Scientist: This site on the alkylhydroperoxidase AhpD family core domain protein from Corynebacterium mixes small, greasy side chains with long, charged ones. How does a minibinder cover the former while accommodating the latter?

The target's sequence is: MNSINLNRTHKTFSASAVALEATARRVDKDTRLTVQLRASFINNCRYCIELHSCEAGKRGWDDNRIALLRDTRPGDWSATDLSDDTVLVLEFTDMGTRLSEIEPHQREVLIQRVVDRFGVNGASDLITAITAINMWNRISVLSGK

The starting binder, 63 residues long, is: NYDELLDELYKKLGFTNLSEDEKDLFREIIHFFGFDPMDPDDQKEMKPMFKVALKVYRKENNR

A model of the two together, with the target as the first chain:
Amino acid sequence: MNSINLNRTHKTFSASAVALEATARRVDKDTRLTVQLRASFINNCRYCIELHSCEAGKRGWDDNRIALLRDTRPGDWSATDLSDDTVLVLEFTDMGTRLSEIEPHQREVLIQRVVDRFGVNGASDLITAITAINMWNRISVLSGK
Amino acid sequence: NYDELLDELYKKLGFTNLSEDEKDLFREIIHFFGFDPMDPDDQKEMKPMFKVALKVYRKENNR
Repeated sequence: MNSINLNRTHKTFSASAVALEATARRVDKDTRLTVQLRASFINNCRYCIELHSCEAGKRGWDDNRIALLRDTRPGDWSATDLSDDTVLVLEFTDMGTRLSEIEPHQREVLIQRVVDRFGVNGASDLITAITAINMWNRISVLSGK
Repeated sequence: NYDELLDELYKKLGFTNLSEDEKDLFREIIHFFGFDPMDPDDQKEMKPMFKVALKVYRKENNR
């Protein structure tokens, strides 16, 4: 069966995706992996889950940490031992991955909490990371991977 | 092992002094596009993508 391979049919688009990813790595590595794994679990992106779980393992994350990102429902983070900063990153990632599922006022409140905690630059860095992984999730899933 | 094989590939393609984060970025490119690191045709396609990625990453992160 022929598969969808954008690197063969859409080389300029693929190179642009690579460039976008390269701009989206200002967040620290643990934060990046948090965003990447959580978004990939939400979007059920098998390729992305496999890649970033391997990276997390090499970084020293244990399987329980990865399972929390897979299994914890929005709003249930208080039952975990994750730090308040990590929980805020996860809330922002959930909103950024499932944009249509949060009311506009609640969205504004969460954005302000992120800006208050991490600053405009930190929030902007998170936006780039969230956007980049969702782009890869879309490319991979829609390509039938 | 596979990481050593990739390090040899990067050197062959002209990329030296890569940080671990830069190697992570290259591995991601290989994985997302399904490149075979041992296929010479894929190597030709990987090289310009690695070049773009490295240039952009260093501009944004290694000032």

Colleague: It begins with its second helix laying Leu25, Ile29, Phe32 and Phe33 against a patch that includes the target's Val18, Ala22, Leu51 and Trp136. Its third helix lies alongside, and its acidic residues meet the target's lysines and arginines. All the structures and binding outcomes here are computed, not measured.

Scientist: How would you characterise the effect of Asn61Phe, in the binder's third helix?

Colleague: Favourable: predicted binding improves. Asparagine only grazes the target's Ala22, Arg25 and Arg26, whereas phenylalanine rests against both arginines, and the binder's Glu60 also settles against Arg26. Arginine's hydrocarbon stem and flat charged tip both suit an aromatic ring, which probably explains the gain. The mutation is carried forward.

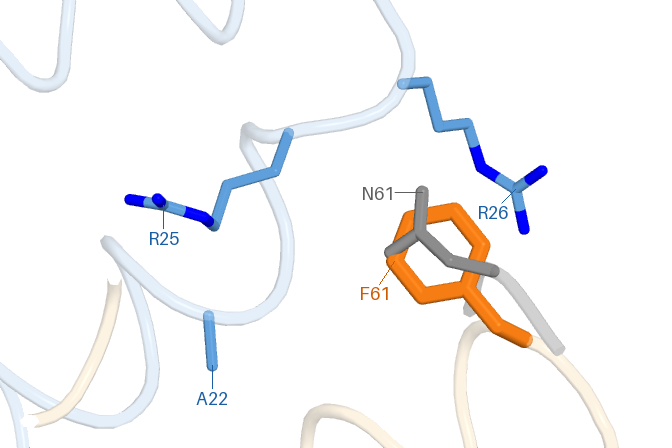
Asn61Phe by the target's Ala22, Arg25 and Arg26, with the old side chain gray, the new one orange and target residues blue. These views use one predicted model apiece and draw its polar contacts as dashes; only those that persist from model to model count as bonds in the text.

Scientist: Does binding survive Ala53Ile, in the same helix, intact?

Colleague: No, it is predicted to weaken sharply against the best design so far. Isoleucine presses on the target's Val18 and Ala22, which alanine hardly reaches, but the binder's Leu25, Val52 and Tyr57 lose their packing on the target's Ala22, Ala19 and Arg25, respectively. In this design, the extra bulk may displace its neighbours. Alanine stays.

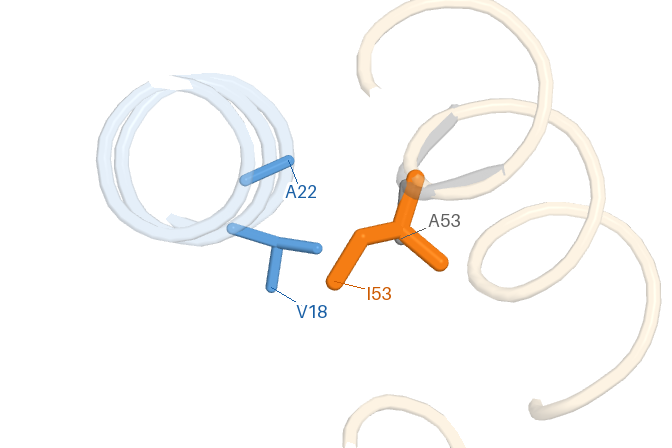
Ala53Ile by the target's Val18 and Ala22.

Scientist: Would Leu25Trp/Phe33Asn, both in the second helix, help or hurt?

Colleague: Hurt, and badly, by prediction. Leucine lies against the target's Ala22 and Arg25, and phenylalanine covers its Asn7, Ser14, Val18 and Trp136. The mutant has no reliable modelled placement, so its contacts are unknown. Tryptophan might crowd one spot while asparagine leaves the other uncovered, but the effects can't be separated. Neither is kept.

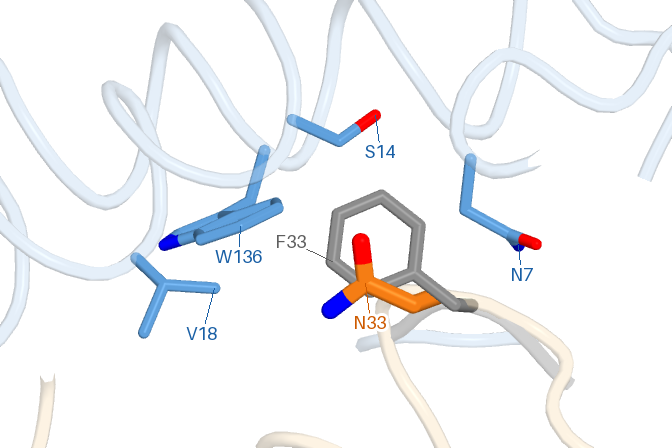
Phe33Asn by the target's Asn7, Ser14, Val18 and Trp136.

Scientist: What is the effect of Asp42Asn, in the third helix?

Colleague: Neutral: predicted binding is essentially unaltered. Aspartate forms a salt bridge with the target's Arg8, which uncharged asparagine only brushes. The binder's Glu45 picks up a bridge to that arginine, perhaps compensating. Aspartate stays.

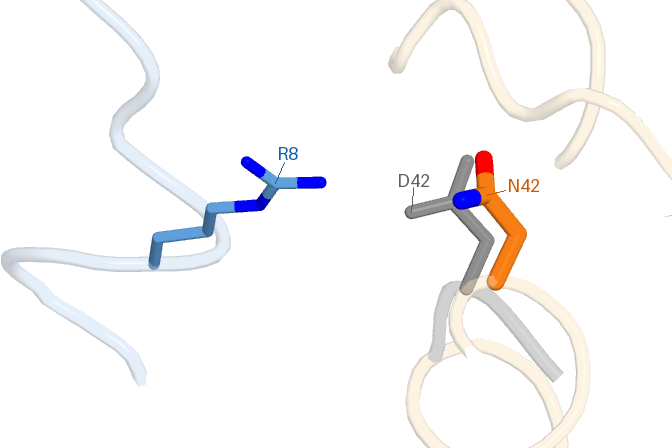
Asp42Asn by the target's Arg8.

Scientist: Does binding hold up under Tyr57Leu, further along that helix?

Colleague: Yes, it is modelled as intact. Tyrosine leans on the target's Arg25, while leucine meets Ala22 instead, and the binder's Val56 gains contact with the target's Thr23. It looks like an even trade of nonpolar contacts, so tyrosine remains.

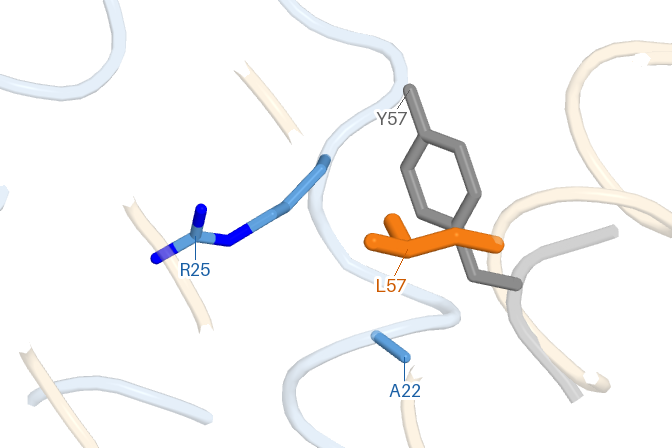
Tyr57Leu by the target's Ala22 and Arg25.

Scientist: Would His31Tyr/Met49Leu, in the second and third helices, help or hurt?

Colleague: The prediction is that they help. Histidine has a backbone hydrogen bond with the target's Tyr47 and touches Leu51; tyrosine gives up the bond and lies against Glu50 and Leu51. At binder position 49, methionine contacts the target's polar Asn7 and Ser14, while leucine sits on Ala15 and Val18, a plausibly better match for a greasy side chain. Neither mutation can take the credit alone, and both join the best design so far.

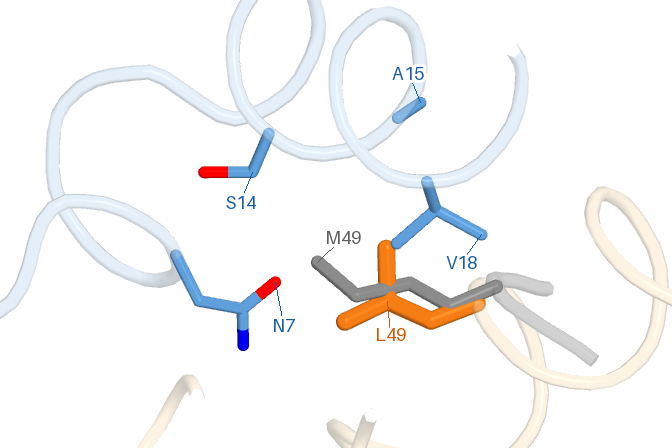
Met49Leu by the target's Asn7, Ser14, Ala15 and Val18.

Scientist: How would you characterise Tyr31Phe, which removes that tyrosine's hydroxyl?

Colleague: Neutral, with about the same predicted binding. Phenylalanine keeps the contacts with the target's Glu50 and Leu51, and adds packing and a backbone hydrogen bond with Tyr47. The hydroxyl seems dispensable, and the additions bring no net gain. Tyrosine stays.

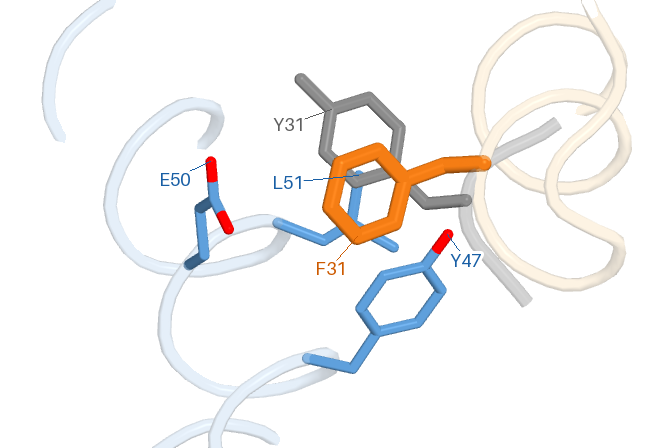
Tyr31Phe by the target's Tyr47, Glu50 and Leu51.

Scientist: Does binding survive Tyr31Trp/Glu45Gln, again in the second and third helices?

Colleague: Yes, it is expected to be unchanged. Tryptophan covers the target's Glu50 and Leu51 as tyrosine does. Glutamate, here hydrogen-bonded to the target's Asn7, gives way to a glutamine bonded to Lys11. Both look like equivalent exchanges, though opposing effects could cancel. Neither is adopted.

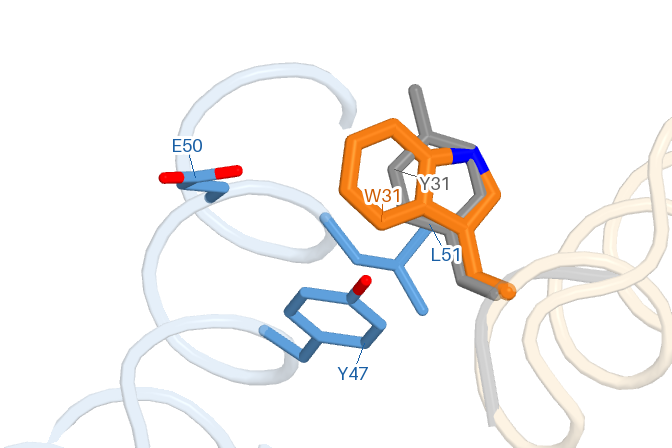
Tyr31Trp by the target's Tyr47, Glu50 and Leu51.

Scientist: Would Tyr57Phe, in the third helix, help or hurt?

Colleague: Neither, really, in the prediction. Both rings rest on the target's Arg25. Since leucine is tolerated too, this position seems to need neither the hydroxyl nor a ring. Tyrosine is retained.

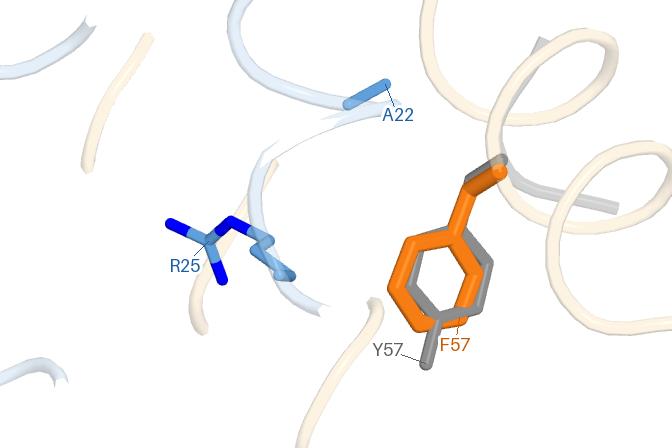
Tyr57Phe by the target's Ala22 and Arg25.

Scientist: What does Ala53Ile do now that the binder carries Tyr31 and Leu49?

Colleague: It is neutral this round: computed binding hardly moves. Isoleucine turns alanine's faint contact with the target's Val18 into packing, but does not pack on Ala22. Elsewhere contacts shuffle: the binder's Phe32 trades the target's Leu51 for Ile139, its Glu28 gains a salt bridge to the target's Arg32, and its Asp3 loses one to Lys58. The cost of bulk here seems to depend on the surrounding design, though the contacts don't establish why. Alanine stays.

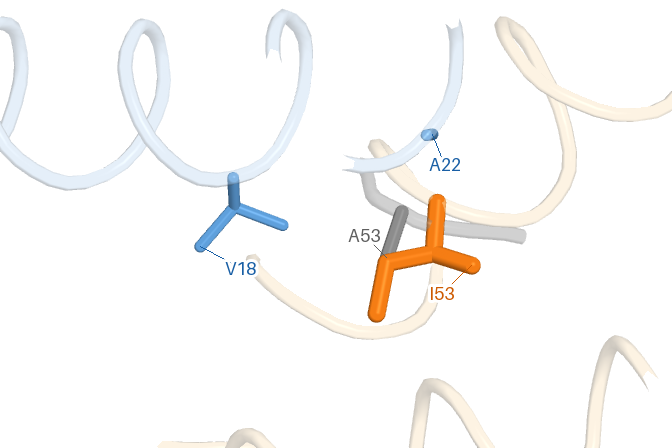
Ala53Ile by the target's Val18 and Ala22.

Scientist: Does binding come through Phe32Tyr, in the second helix, intact?

Colleague: Yes, and it is predicted to improve. The ring keeps its place against the target's Cys48, Leu51 and Trp136, and now there is a hydrogen bond to His52. A hydroxyl that finds a partner without costing any packing is the likely benefit. The binder's Asp42 also bridges to the target's Arg8, and its Glu28 touches the target's Glu55. This becomes the best design so far.

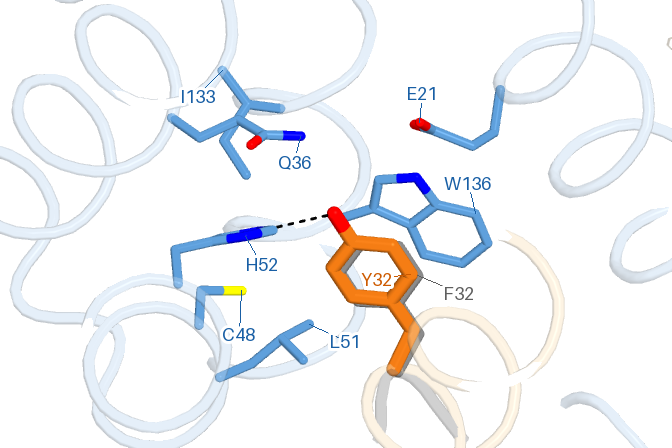
Phe32Tyr amid the target's Cys48, Leu51, His52, Ile133 and Trp136.

Scientist: Would shortening a third-helix acid, with Glu45Asp, help or hurt?

Colleague: Neither, according to the prediction. Glutamate in this design pairs with the target's Lys11, and aspartate pairs with both Lys11 and Arg8. Surface salt bridges compete with water, which may be why the added one earns nothing. Glutamate remains.

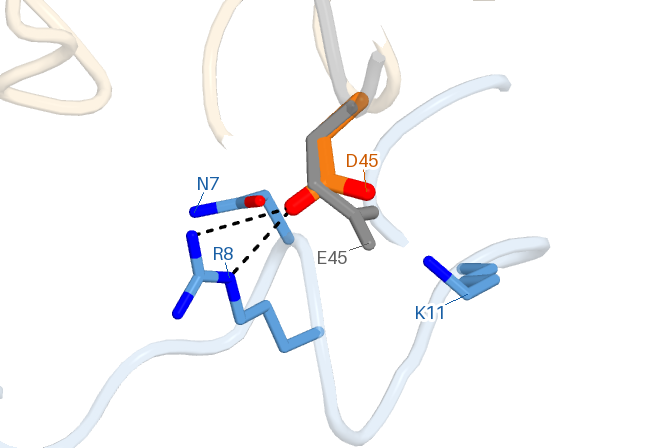
Glu45Asp by the target's Asn7, Arg8 and Lys11.

Scientist: How would you characterise Leu25Tyr, back in the second helix?

Colleague: Strongly unfavourable: predicted binding suffers greatly. Tyrosine keeps leucine's contacts with the target's Ala22 and Arg25, reaches Glu21, and hydrogen-bonds to the backbone of Val18 and Ala22. Those richer contacts don't explain the loss. A large ring may fit poorly so close to the target's helix, which would be consistent with the round involving tryptophan here. Leucine stays.

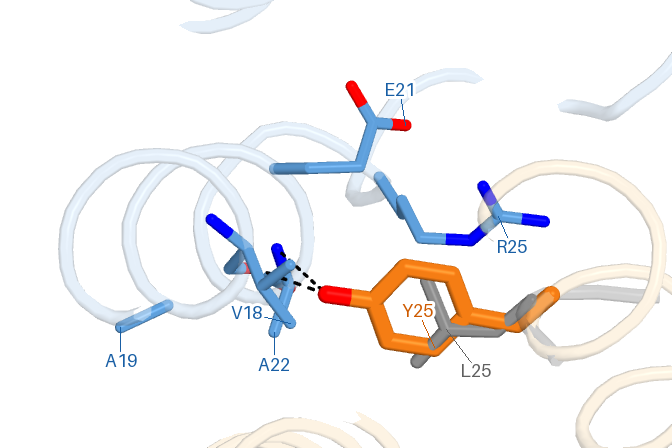
Leu25Tyr by the target's Val18, Glu21, Ala22 and Arg25.

Scientist: Does binding survive Phe33His, in that same helix?

Colleague: Not intact: it weakens in the prediction. Histidine still touches the target's Asn7 and Trp136, and hydrogen-bonds to Asn7, but loses phenylalanine's contact with Ser14 and Val18. A smaller, more polar ring probably covers this patch less well, as asparagine might in the earlier pair. Phenylalanine is kept.

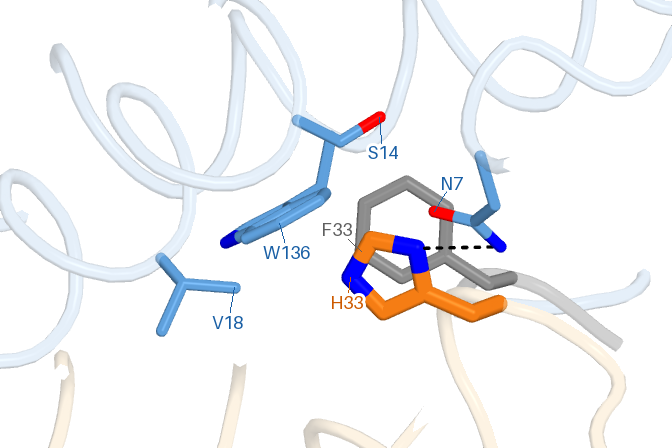
Phe33His by the target's Asn7, Ser14, Val18 and Trp136.

Scientist: Would Val52Gln, in the third helix, help or hurt?

Colleague: Neither is expected. Valine sits on the target's Ala15 and Ala19, and glutamine keeps both while reaching Val18. Its methylene groups may stand in for valine while its amide stays in water. Valine remains.

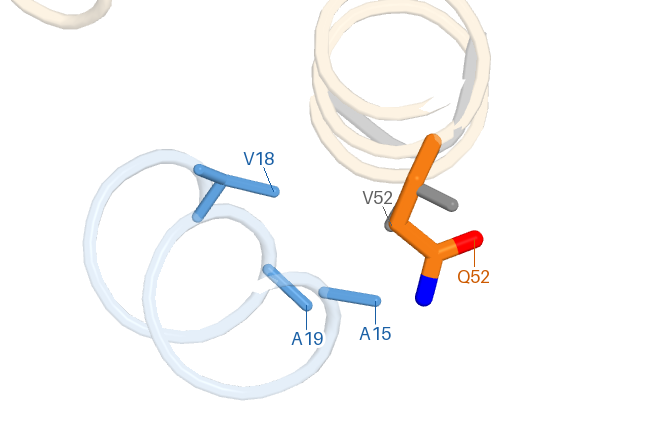
Val52Gln by the target's Ala15, Val18 and Ala19.

Scientist: What is the effect of Glu28Asp, in the second helix?

Colleague: Favourable: modelled binding improves. Both acids form a salt bridge with the target's Arg25, touch Leu51 and sit near the like charges of Glu21 and Glu55. The shorter aspartate no longer presses on His52 or Glu55, and the binder's Tyr32 gains packing on the target's His52 and Ile133. Making room for that tyrosine may outweigh the salt bridges that the binder's Asp21 loses with the target's Arg25 and Arg32. The mutation is kept.

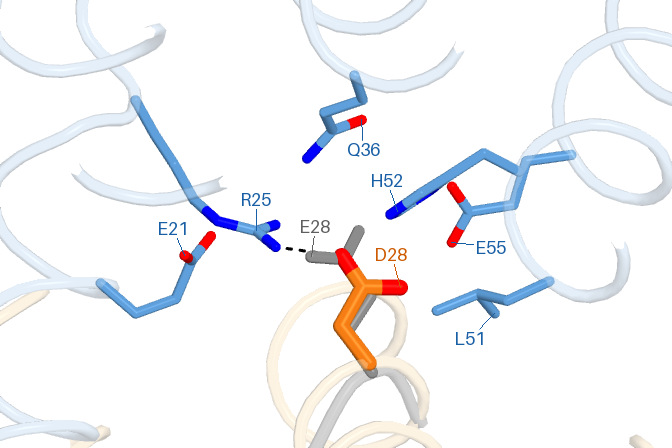
Glu28Asp amid the target's Glu21, Arg25, Leu51, His52 and Glu55.

Scientist: Which design comes out best overall?

Colleague: The one carrying Glu28Asp/His31Tyr/Phe32Tyr/Met49Leu/Asn61Phe. It is predicted to bind far better than the starting design, with a confidently modelled interface.

Its sequence is: NYDELLDELYKKLGFTNLSEDEKDLFRDIIYYFGFDPMDPDDQKEMKPLFKVALKVYRKEFNR

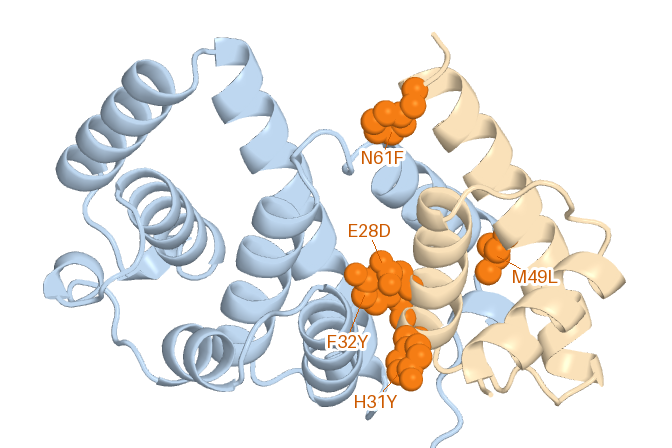
The whole final complex, with the target pale blue, the binder pale orange and side chains that differ from the start as orange spheres.

Scientist: So what does this target want from a binder?

Colleague: The predictions favor a closely fitted nonpolar core on the binder's second helix: Leu25 against the target's Ala22 and Arg25, Phe33 over Val18 and Trp136, and Tyr32 combining ring packing with a hydrogen bond to His52. Nearby, they prefer a short acid at binder position 28, paired with the target's Arg25. On the third helix, they favor Phe61 against the target's Arg25 and Arg26, and Leu49 over Ala15 and Val18, though that leucine is supported only together with Tyr31.

Binder positions 31, 42, 45, 52 and 57 look more forgiving of the substitutions tried. The predictions argue against a large ring at 25 or a smaller, polar side chain at 33, and alanine is safer at 53, where isoleucine is at best neutral. Extra hydrogen bonds and salt bridges are no guarantee of better predicted binding; the hydrogen bond that seems to pay comes with the ring's packing preserved.